Mutating a minibinder against holo-[acyl-carrier-protein] synthase

Our target was bacterial holo-[acyl-carrier-protein] synthase, with this sequence: MKIRCGTDILRVSRIKNIKNLDKFMKKVFTEREISYIESKNRSFETITGMFCMKEAVSKALKTGIGKMSFMDVESIHDDGLVVKLNTDKFPKVLDIDASISHDGEYAVAMCVLMLED

The minibinder started out as: MTEKEKLEQDYVNQIIELGGKFKDPDASEEEKEEARRKLVELIGEYIKVLGPEEEDVQVMKELAGVYMSEERKKEFEREVKAA

Here is the predicted structure of the unmutated complex.
Amino acid sequence: MKIRCGTDILRVSRIKNIKNLDKFMKKVFTEREISYIESKNRSFETITGMFCMKEAVSKALKTGIGKMSFMDVESIHDDGLVVKLNTDKFPKVLDIDASISHDGEYAVAMCVLMLED
Amino acid sequence: MTEKEKLEQDYVNQIIELGGKFKDPDASEEEKEEARRKLVELIGEYIKVLGPEEEDVQVMKELAGVYMSEERKKEFEREVKAA
Repeated sequence: MKIRCGTDILRVSRIKNIKNLDKFMKKVFTEREISYIESKNRSFETITGMFCMKEAVSKALKTGIGKMSFMDVESIHDDGLVVKLNTDKFPKVLDIDASISHDGEYAVAMCVLMLED
Repeated sequence: MTEKEKLEQDYVNQIIELGGKFKDPDASEEEKEEARRKLVELIGEYIKVLGPEEEDVQVMKELAGVYMSEERKKEFEREVKAA
């Protein structure tokens, strides 16, 4: 068993300053993720945290260009946060646990991957 | 997804991956500069291949620059316009 972690931090204003947020979200988030974001009244902290989660997982996987799709990483908010890696591309990943936090100015995400040897 | 949507998603994923170099504490300035040049080429290809709306091009530029310093972002956007 091997453990890898990934983390990402981003200033919320970077997302807040996006000119066409609708088009941005459709390029980055799944329909289920967008539905959740809408339920939170498009909170910039929520959007930034969920964007950070995709980057955190990417870092933990140490993938090259074109191996992981941002859509493969899905944050599900159903009685707590669950992060799914919706692809068969990484069969050595046995489990993911993760967390998001924010304070108005920043959002941070972290994940831990359990890998098969 | 349509073929066009699949191709656009491939561009999104590549742009985000290259943009990640700017937040990588182990990346040299040379590696960041190479990532910037590759991003300019990639957005140029996206424009030629898919003929996207100006708003979609702007989103791609914003995705590419999300982790760039303001100075590097300005230079990047100037080069995309010139390409």

Every structure and every change in binding described here was predicted by a model, and none was measured.

The first step was Y67E. The binder's Tyr67, in helix 3, lay against the target's Asp8, Leu10, Phe51 and Glu55 and hydrogen-bonded to Asp8. Predicted affinity fell. The glutamate lost those contacts and sat near the target's Asp8 and Glu55, so it probably traded useful packing for repulsion between like charges.

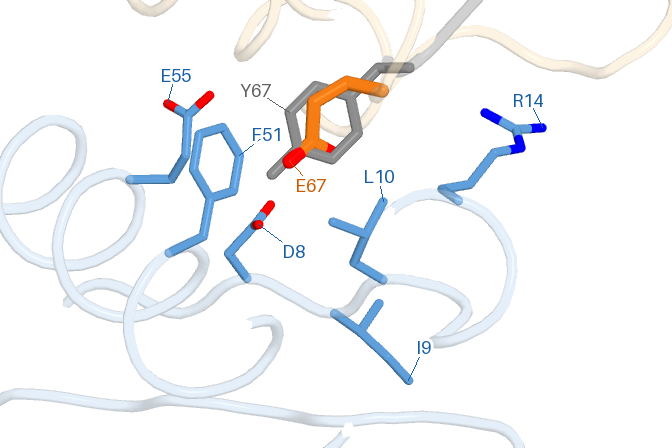
Y67E is shown with the old side chain in gray, the new one in orange, and target Asp8, Ile9, Leu10, Arg14, Phe51 and Glu55 in blue. In every panel, a dashed line is a polar contact in that particular model; only those that persist from model to model count as bonds in the text.

Back on the starting design, the next step paired E55A with V59M. The binder's Glu55 hydrogen-bonded to target Asn20 and touched target Lys23, while its Val59 nestled against the target's Lys23, Phe24 and Lys27. This pair ranked far worse. Alanine lost the hydrogen bond, methionine kept valine's partners, and nearby contacts disappeared, including the salt bridge from binder Glu53 to target Lys23. The missing bond, crowding by the longer methionine, or both could have been responsible.

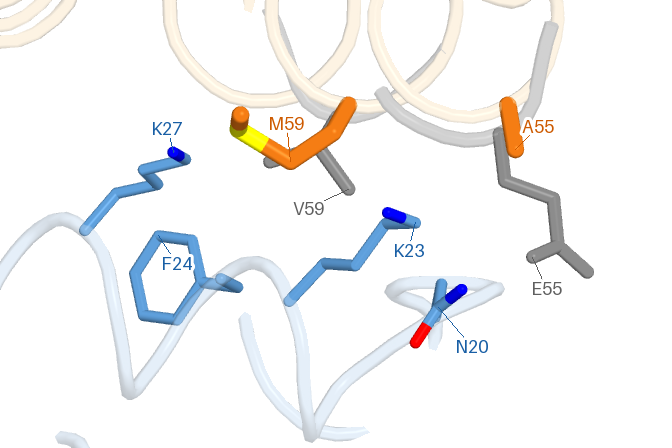
V59M and E55A appear with target Asn20, Lys23, Phe24 and Lys27.

Q9L took us to helix 1, where the binder's Gln9 hydrogen-bonded to the backbone of target Lys27 and leaned on target Met71. Predicted affinity was essentially unchanged, and the mutation was not kept. Leucine still touched Met71 but could not make the hydrogen bond, which suggested that this bond alone contributed little.

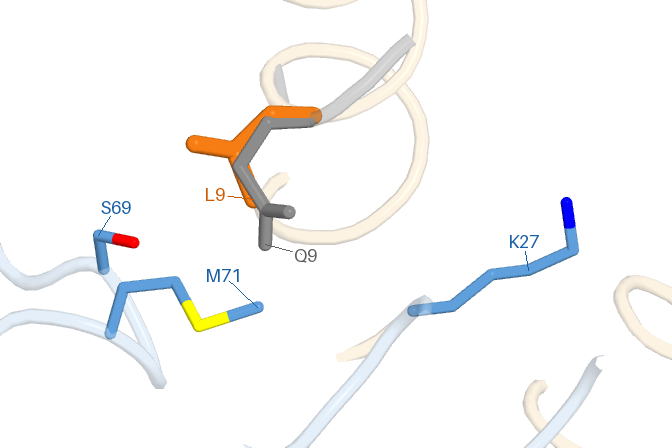
Q9L is drawn with target Lys27, Ser69 and Met71.

Step four combined L18A and V59I. The binder's Leu18 rested on target Ile65, and Val59, as we saw, met the target's Lys23, Phe24 and Lys27. By the model, this variant was less likely to bind. Ala18 had no steady contact, Ile59 touched target Asn20 in place of Lys23, and binder Glu62 let go of target Ile18 and Lys19. Position 59 may have had little room to spare, though neither larger residue was tried alone.

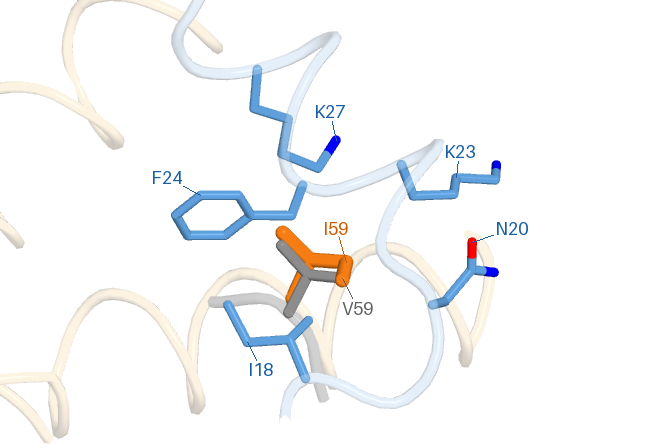
V59I is shown among target Ile18, Asn20, Lys23, Phe24 and Lys27.

Next came V12W, at a helix 1 valine that sat against target Lys27. Predicted affinity dropped sharply. Tryptophan still touched that lysine, but binder Gln9 lost its hold on target Lys27 and Met71, and binder Asn13 lost its hydrogen bond to target Ser69. The bulky ring probably pushed this stretch of helix away from the target.

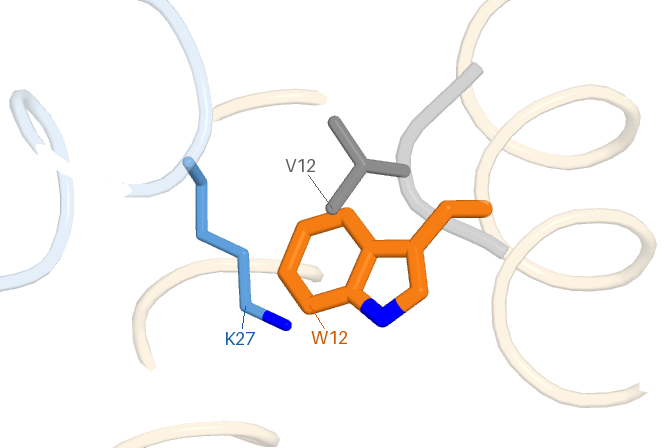
V12W appears beside target Lys27.

The sixth step brought D56K and Q58M. The binder's Asp56 formed salt bridges with the target's Lys23 and Lys27, and its Gln58 touched target Lys19. The pair was predicted to destabilize the complex severely. The model could not place this binder with confidence, so there were no new contacts to interpret. A positive charge facing those lysines was the likeliest cause, although the methionine's share could not be separated.

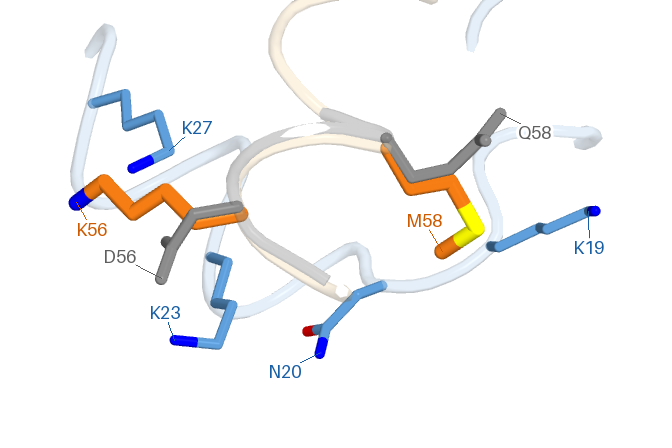
D56K and Q58M are laid onto the earlier design's pose, with target Lys19, Asn20, Lys23 and Lys27.

Q58K and Y67H followed, replacing the glutamine beside target Lys19 and the tyrosine that spanned target Asp8, Leu10, Phe51 and Glu55. The variant ranked worse. Lys58 found no lasting partner, and His67 touched and hydrogen-bonded to target Glu55 but lost the tyrosine's other contacts. The smaller ring plausibly covered too little of the hydrophobic surface, and a lysine near target Lys19 may have added to the cost.

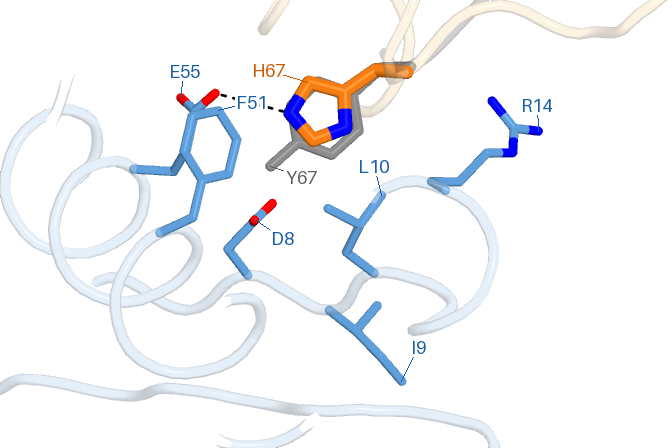
Y67H is drawn with target Asp8, Ile9, Leu10, Arg14, Phe51 and Glu55.

Step eight exchanged acids, with D56E and E70D. The binder's Asp56 both packed against and paired with target Lys23 and Lys27, while its Glu70, in helix 4, only grazed target Arg14. Predicted affinity decreased, leaving the starting sequence as the best design so far. Glu56 kept the salt bridges without the packing, and binder Glu53 lost its bridge to target Lys23. Asp70 remained at the margin, so the result hinted that length mattered at position 56 as well as charge.

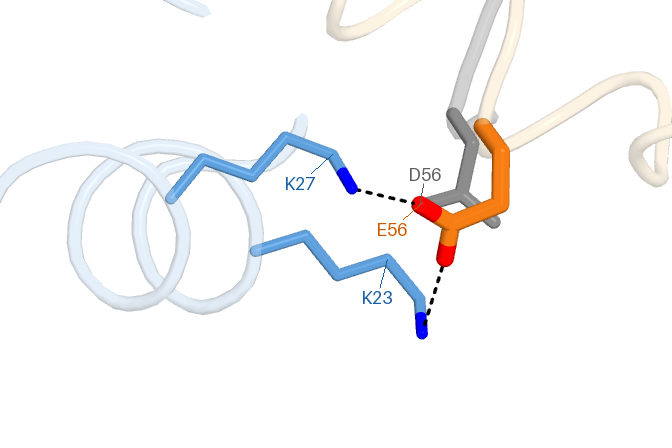
D56E is shown with target Lys23 and Lys27.

Then came G20R with E62Q. The binder's Gly20, in helix 1, had no steady contact, while its Glu62 touched target Ile18 and hydrogen-bonded to the backbone of target Lys19. Predicted affinity rose, and this became the best design so far, with both mutations carried forward. Arg20 reached target Ile65, formed a salt bridge with target Glu55 and hydrogen-bonded to target Ser58. Gln62 kept the glutamate's contacts and also lay against Lys19. Meanwhile, binder Tyr67 moved its hydrogen bond from the target's Asp8 to its Glu55, and binder Val66 picked up target Ile15. Filling unused space at position 20 may have helped, but so may the neutral amide at 62.

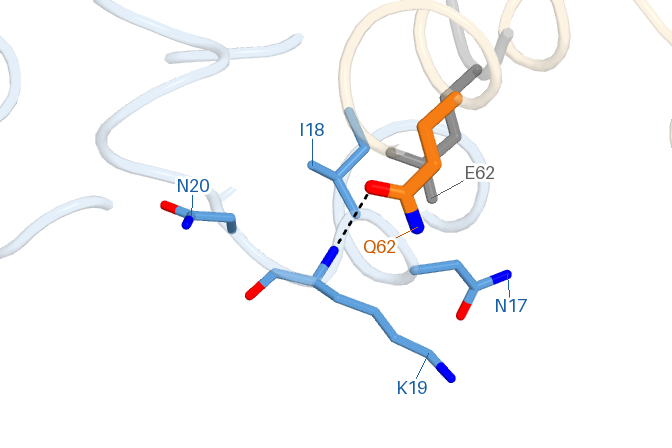
E62Q appears with target Asn17, Ile18, Lys19 and Asn20.

On that new background, step ten was N13D. The binder's Asn13 sat against target Ser69 and hydrogen-bonded to it and to the backbone of target Phe70. The ranking hardly moved, and the asparagine stayed. Aspartate made the same contacts, presumably because either side chain could offer an oxygen to accept hydrogen bonds at the same reach.

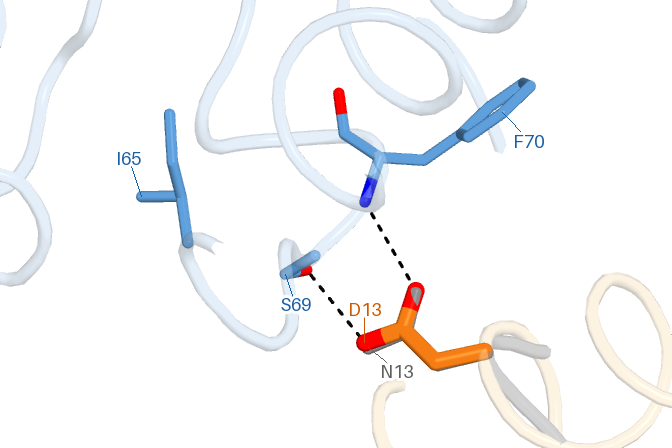
N13D is drawn with target Ile65, Ser69 and Phe70.

G65I changed a helix 3 glycine that only brushed target Arg14. The model judged this variant less likely to bind. Isoleucine came into no fuller contact with the arginine, and the neighboring binder Val66 lost touch with target Ile15. A branched side chain might have disturbed the end of the helix, but the contacts explained little here.

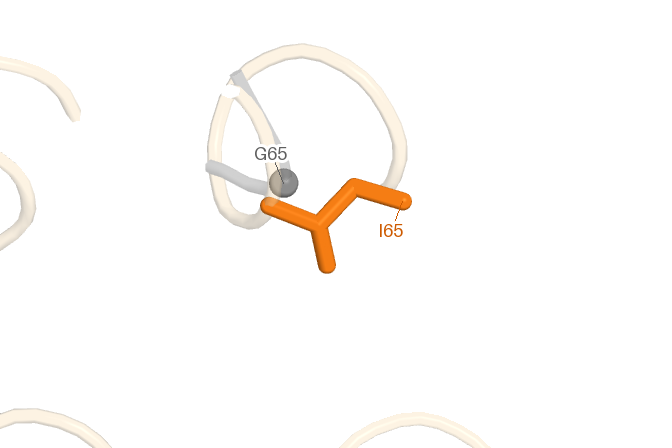
G65I is shown with no target residue close enough to draw.

Step twelve joined Y46F and Y67R. The binder's Tyr46, in helix 2, scarcely reached target Lys27, while its Tyr67 now lay on target Phe51 and Glu55 and hydrogen-bonded to the latter. Together they were predicted to destabilize the complex. Phe46 had no steady contact. Arg67 paired with target Asp8 and touched target Leu10, but it left Phe51 and Glu55, and the binder's own Lys23 lost its salt bridge to Asp8. Arginine thus seemed to replace an existing bridge at the price of aromatic packing, though Y46F could also have contributed.

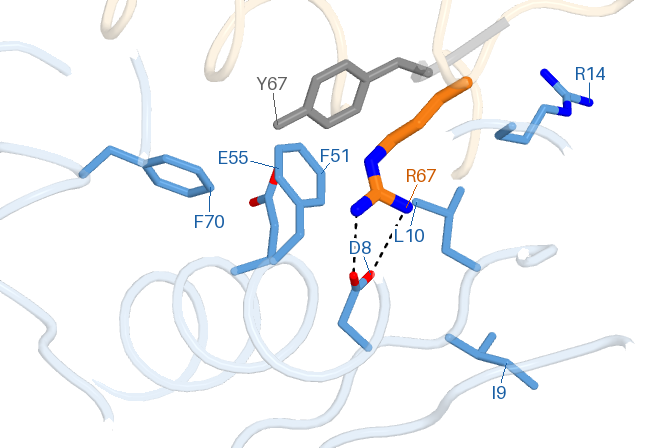
Y67R appears with target Asp8, Ile9, Leu10, Arg14, Phe51, Glu55 and Phe70.

The next pair was R20N and M68D. The binder's Arg20 engaged target Glu55, Ser58 and Ile65, and its Met68, in a loop, hydrogen-bonded through its backbone to target Arg14. Predicted affinity held about level, and neither mutation was adopted. Asp68 kept the backbone bond, Asn20 hydrogen-bonded to target Glu55, and binder Lys23 gained a salt bridge to that same glutamate. Arginine therefore looked replaceable, at least in this pairing, perhaps because other side chains took over its partner.

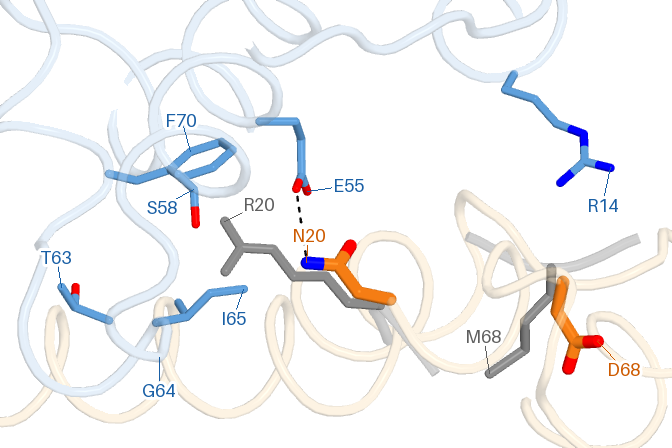
R20N and M68D are drawn with target Arg14, Glu55, Ser58, Thr63, Gly64, Ile65 and Phe70.

Step fourteen was V66L. The binder's Val66, near the end of helix 3, touched target Leu10, Ile15, Phe24 and Phe51, and its backbone hydrogen-bonded to target Arg14. The variant ranked better and became the best design so far. Leucine gave up Leu10 and the backbone bond but spread across the target's Arg14, Ile15, Ile18, Phe24 and Phe51. Target Arg14 now bonded to the backbone of binder Gly65 and formed a salt bridge with binder Glu70. The longer side chain probably fitted this hydrophobic patch more fully, and leucine's greater liking for helices may also have helped.

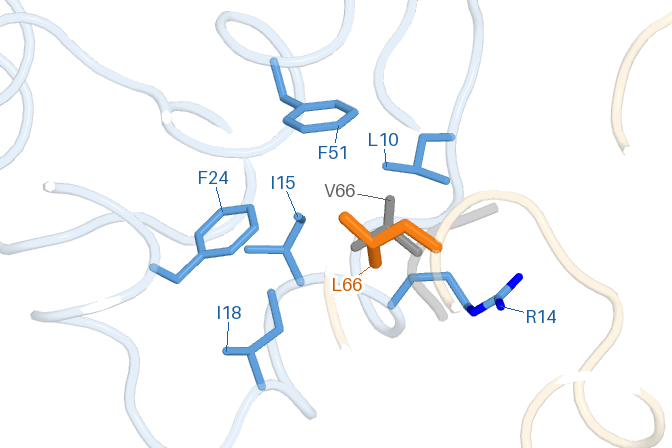
V66L is shown among target Leu10, Arg14, Ile15, Ile18, Phe24 and Phe51.

With Leu66 carried forward, D26G altered a binder loop residue that had no lasting contact with the target. The model saw no real difference, and the aspartate was retained. Glycine made no steady contact either, as one would expect of a position outside the interface.

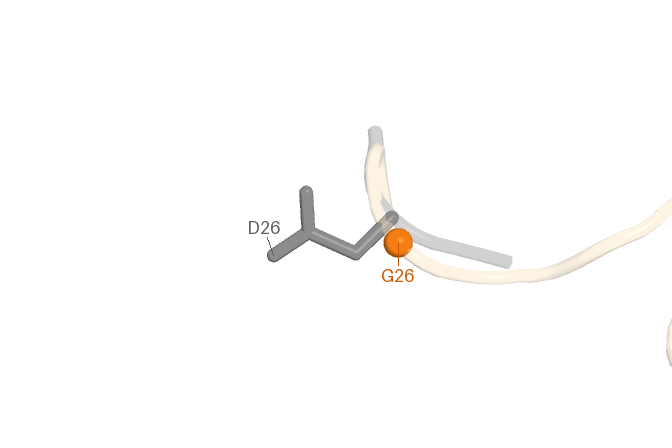
D26G appears with no target residue near enough to draw.

D56W returned to the binder aspartate that paired with target Lys23 and Lys27. Predicted affinity fell steeply. Tryptophan touched Lys27 but made neither salt bridge, and over in helix 1, Gln9 lost its contacts and Asn13 its packing against target Ser69. Because this mutation came alone, it pointed directly at position 56, where lost charge and added bulk probably both hurt.

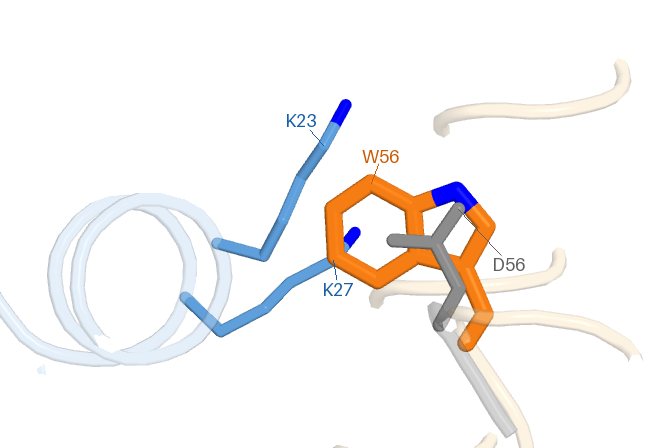
D56W is drawn with target Lys23 and Lys27.

The best design overall carried G20R, E62Q and V66L. It ranked better than the start, and its interface was predicted with confidence. Its sequence was: MTEKEKLEQDYVNQIIELGRKFKDPDASEEEKEEARRKLVELIGEYIKVLGPEEEDVQVMKQLAGLYMSEERKKEFEREVKAA

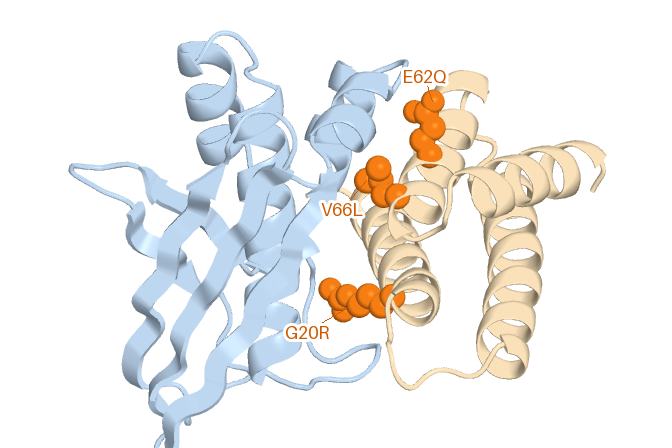
The whole final complex is shown with the target in pale blue, the binder in pale orange, and the side chains that differ from the start as orange spheres.

So what did this target want from a binder? The predictions favored an interface carried by helices 1 and 3. On helix 3, they preferred a short acid at position 56, facing target Lys23 and Lys27, leucine at 66 on the hydrophobic patch around target Phe24 and Phe51, and tyrosine at 67 across target Phe51 and Glu55. Compact valines suited binder positions 12 and 59 beside target Lys27, although the evidence for 59 came only from paired mutations. A polar side chain at binder position 20 that reached target Glu55 was favored together with glutamine at 62, while positions 9, 13 and 26 tolerated the replacements tried.

The predictions argued against tryptophan at binder position 12 or 56, isoleucine at 65, and an acid at 67 next to the target's own acids. Less directly, they also discouraged a positive charge or a longer acid at 56, larger residues at 59, and histidine or arginine in place of Tyr67.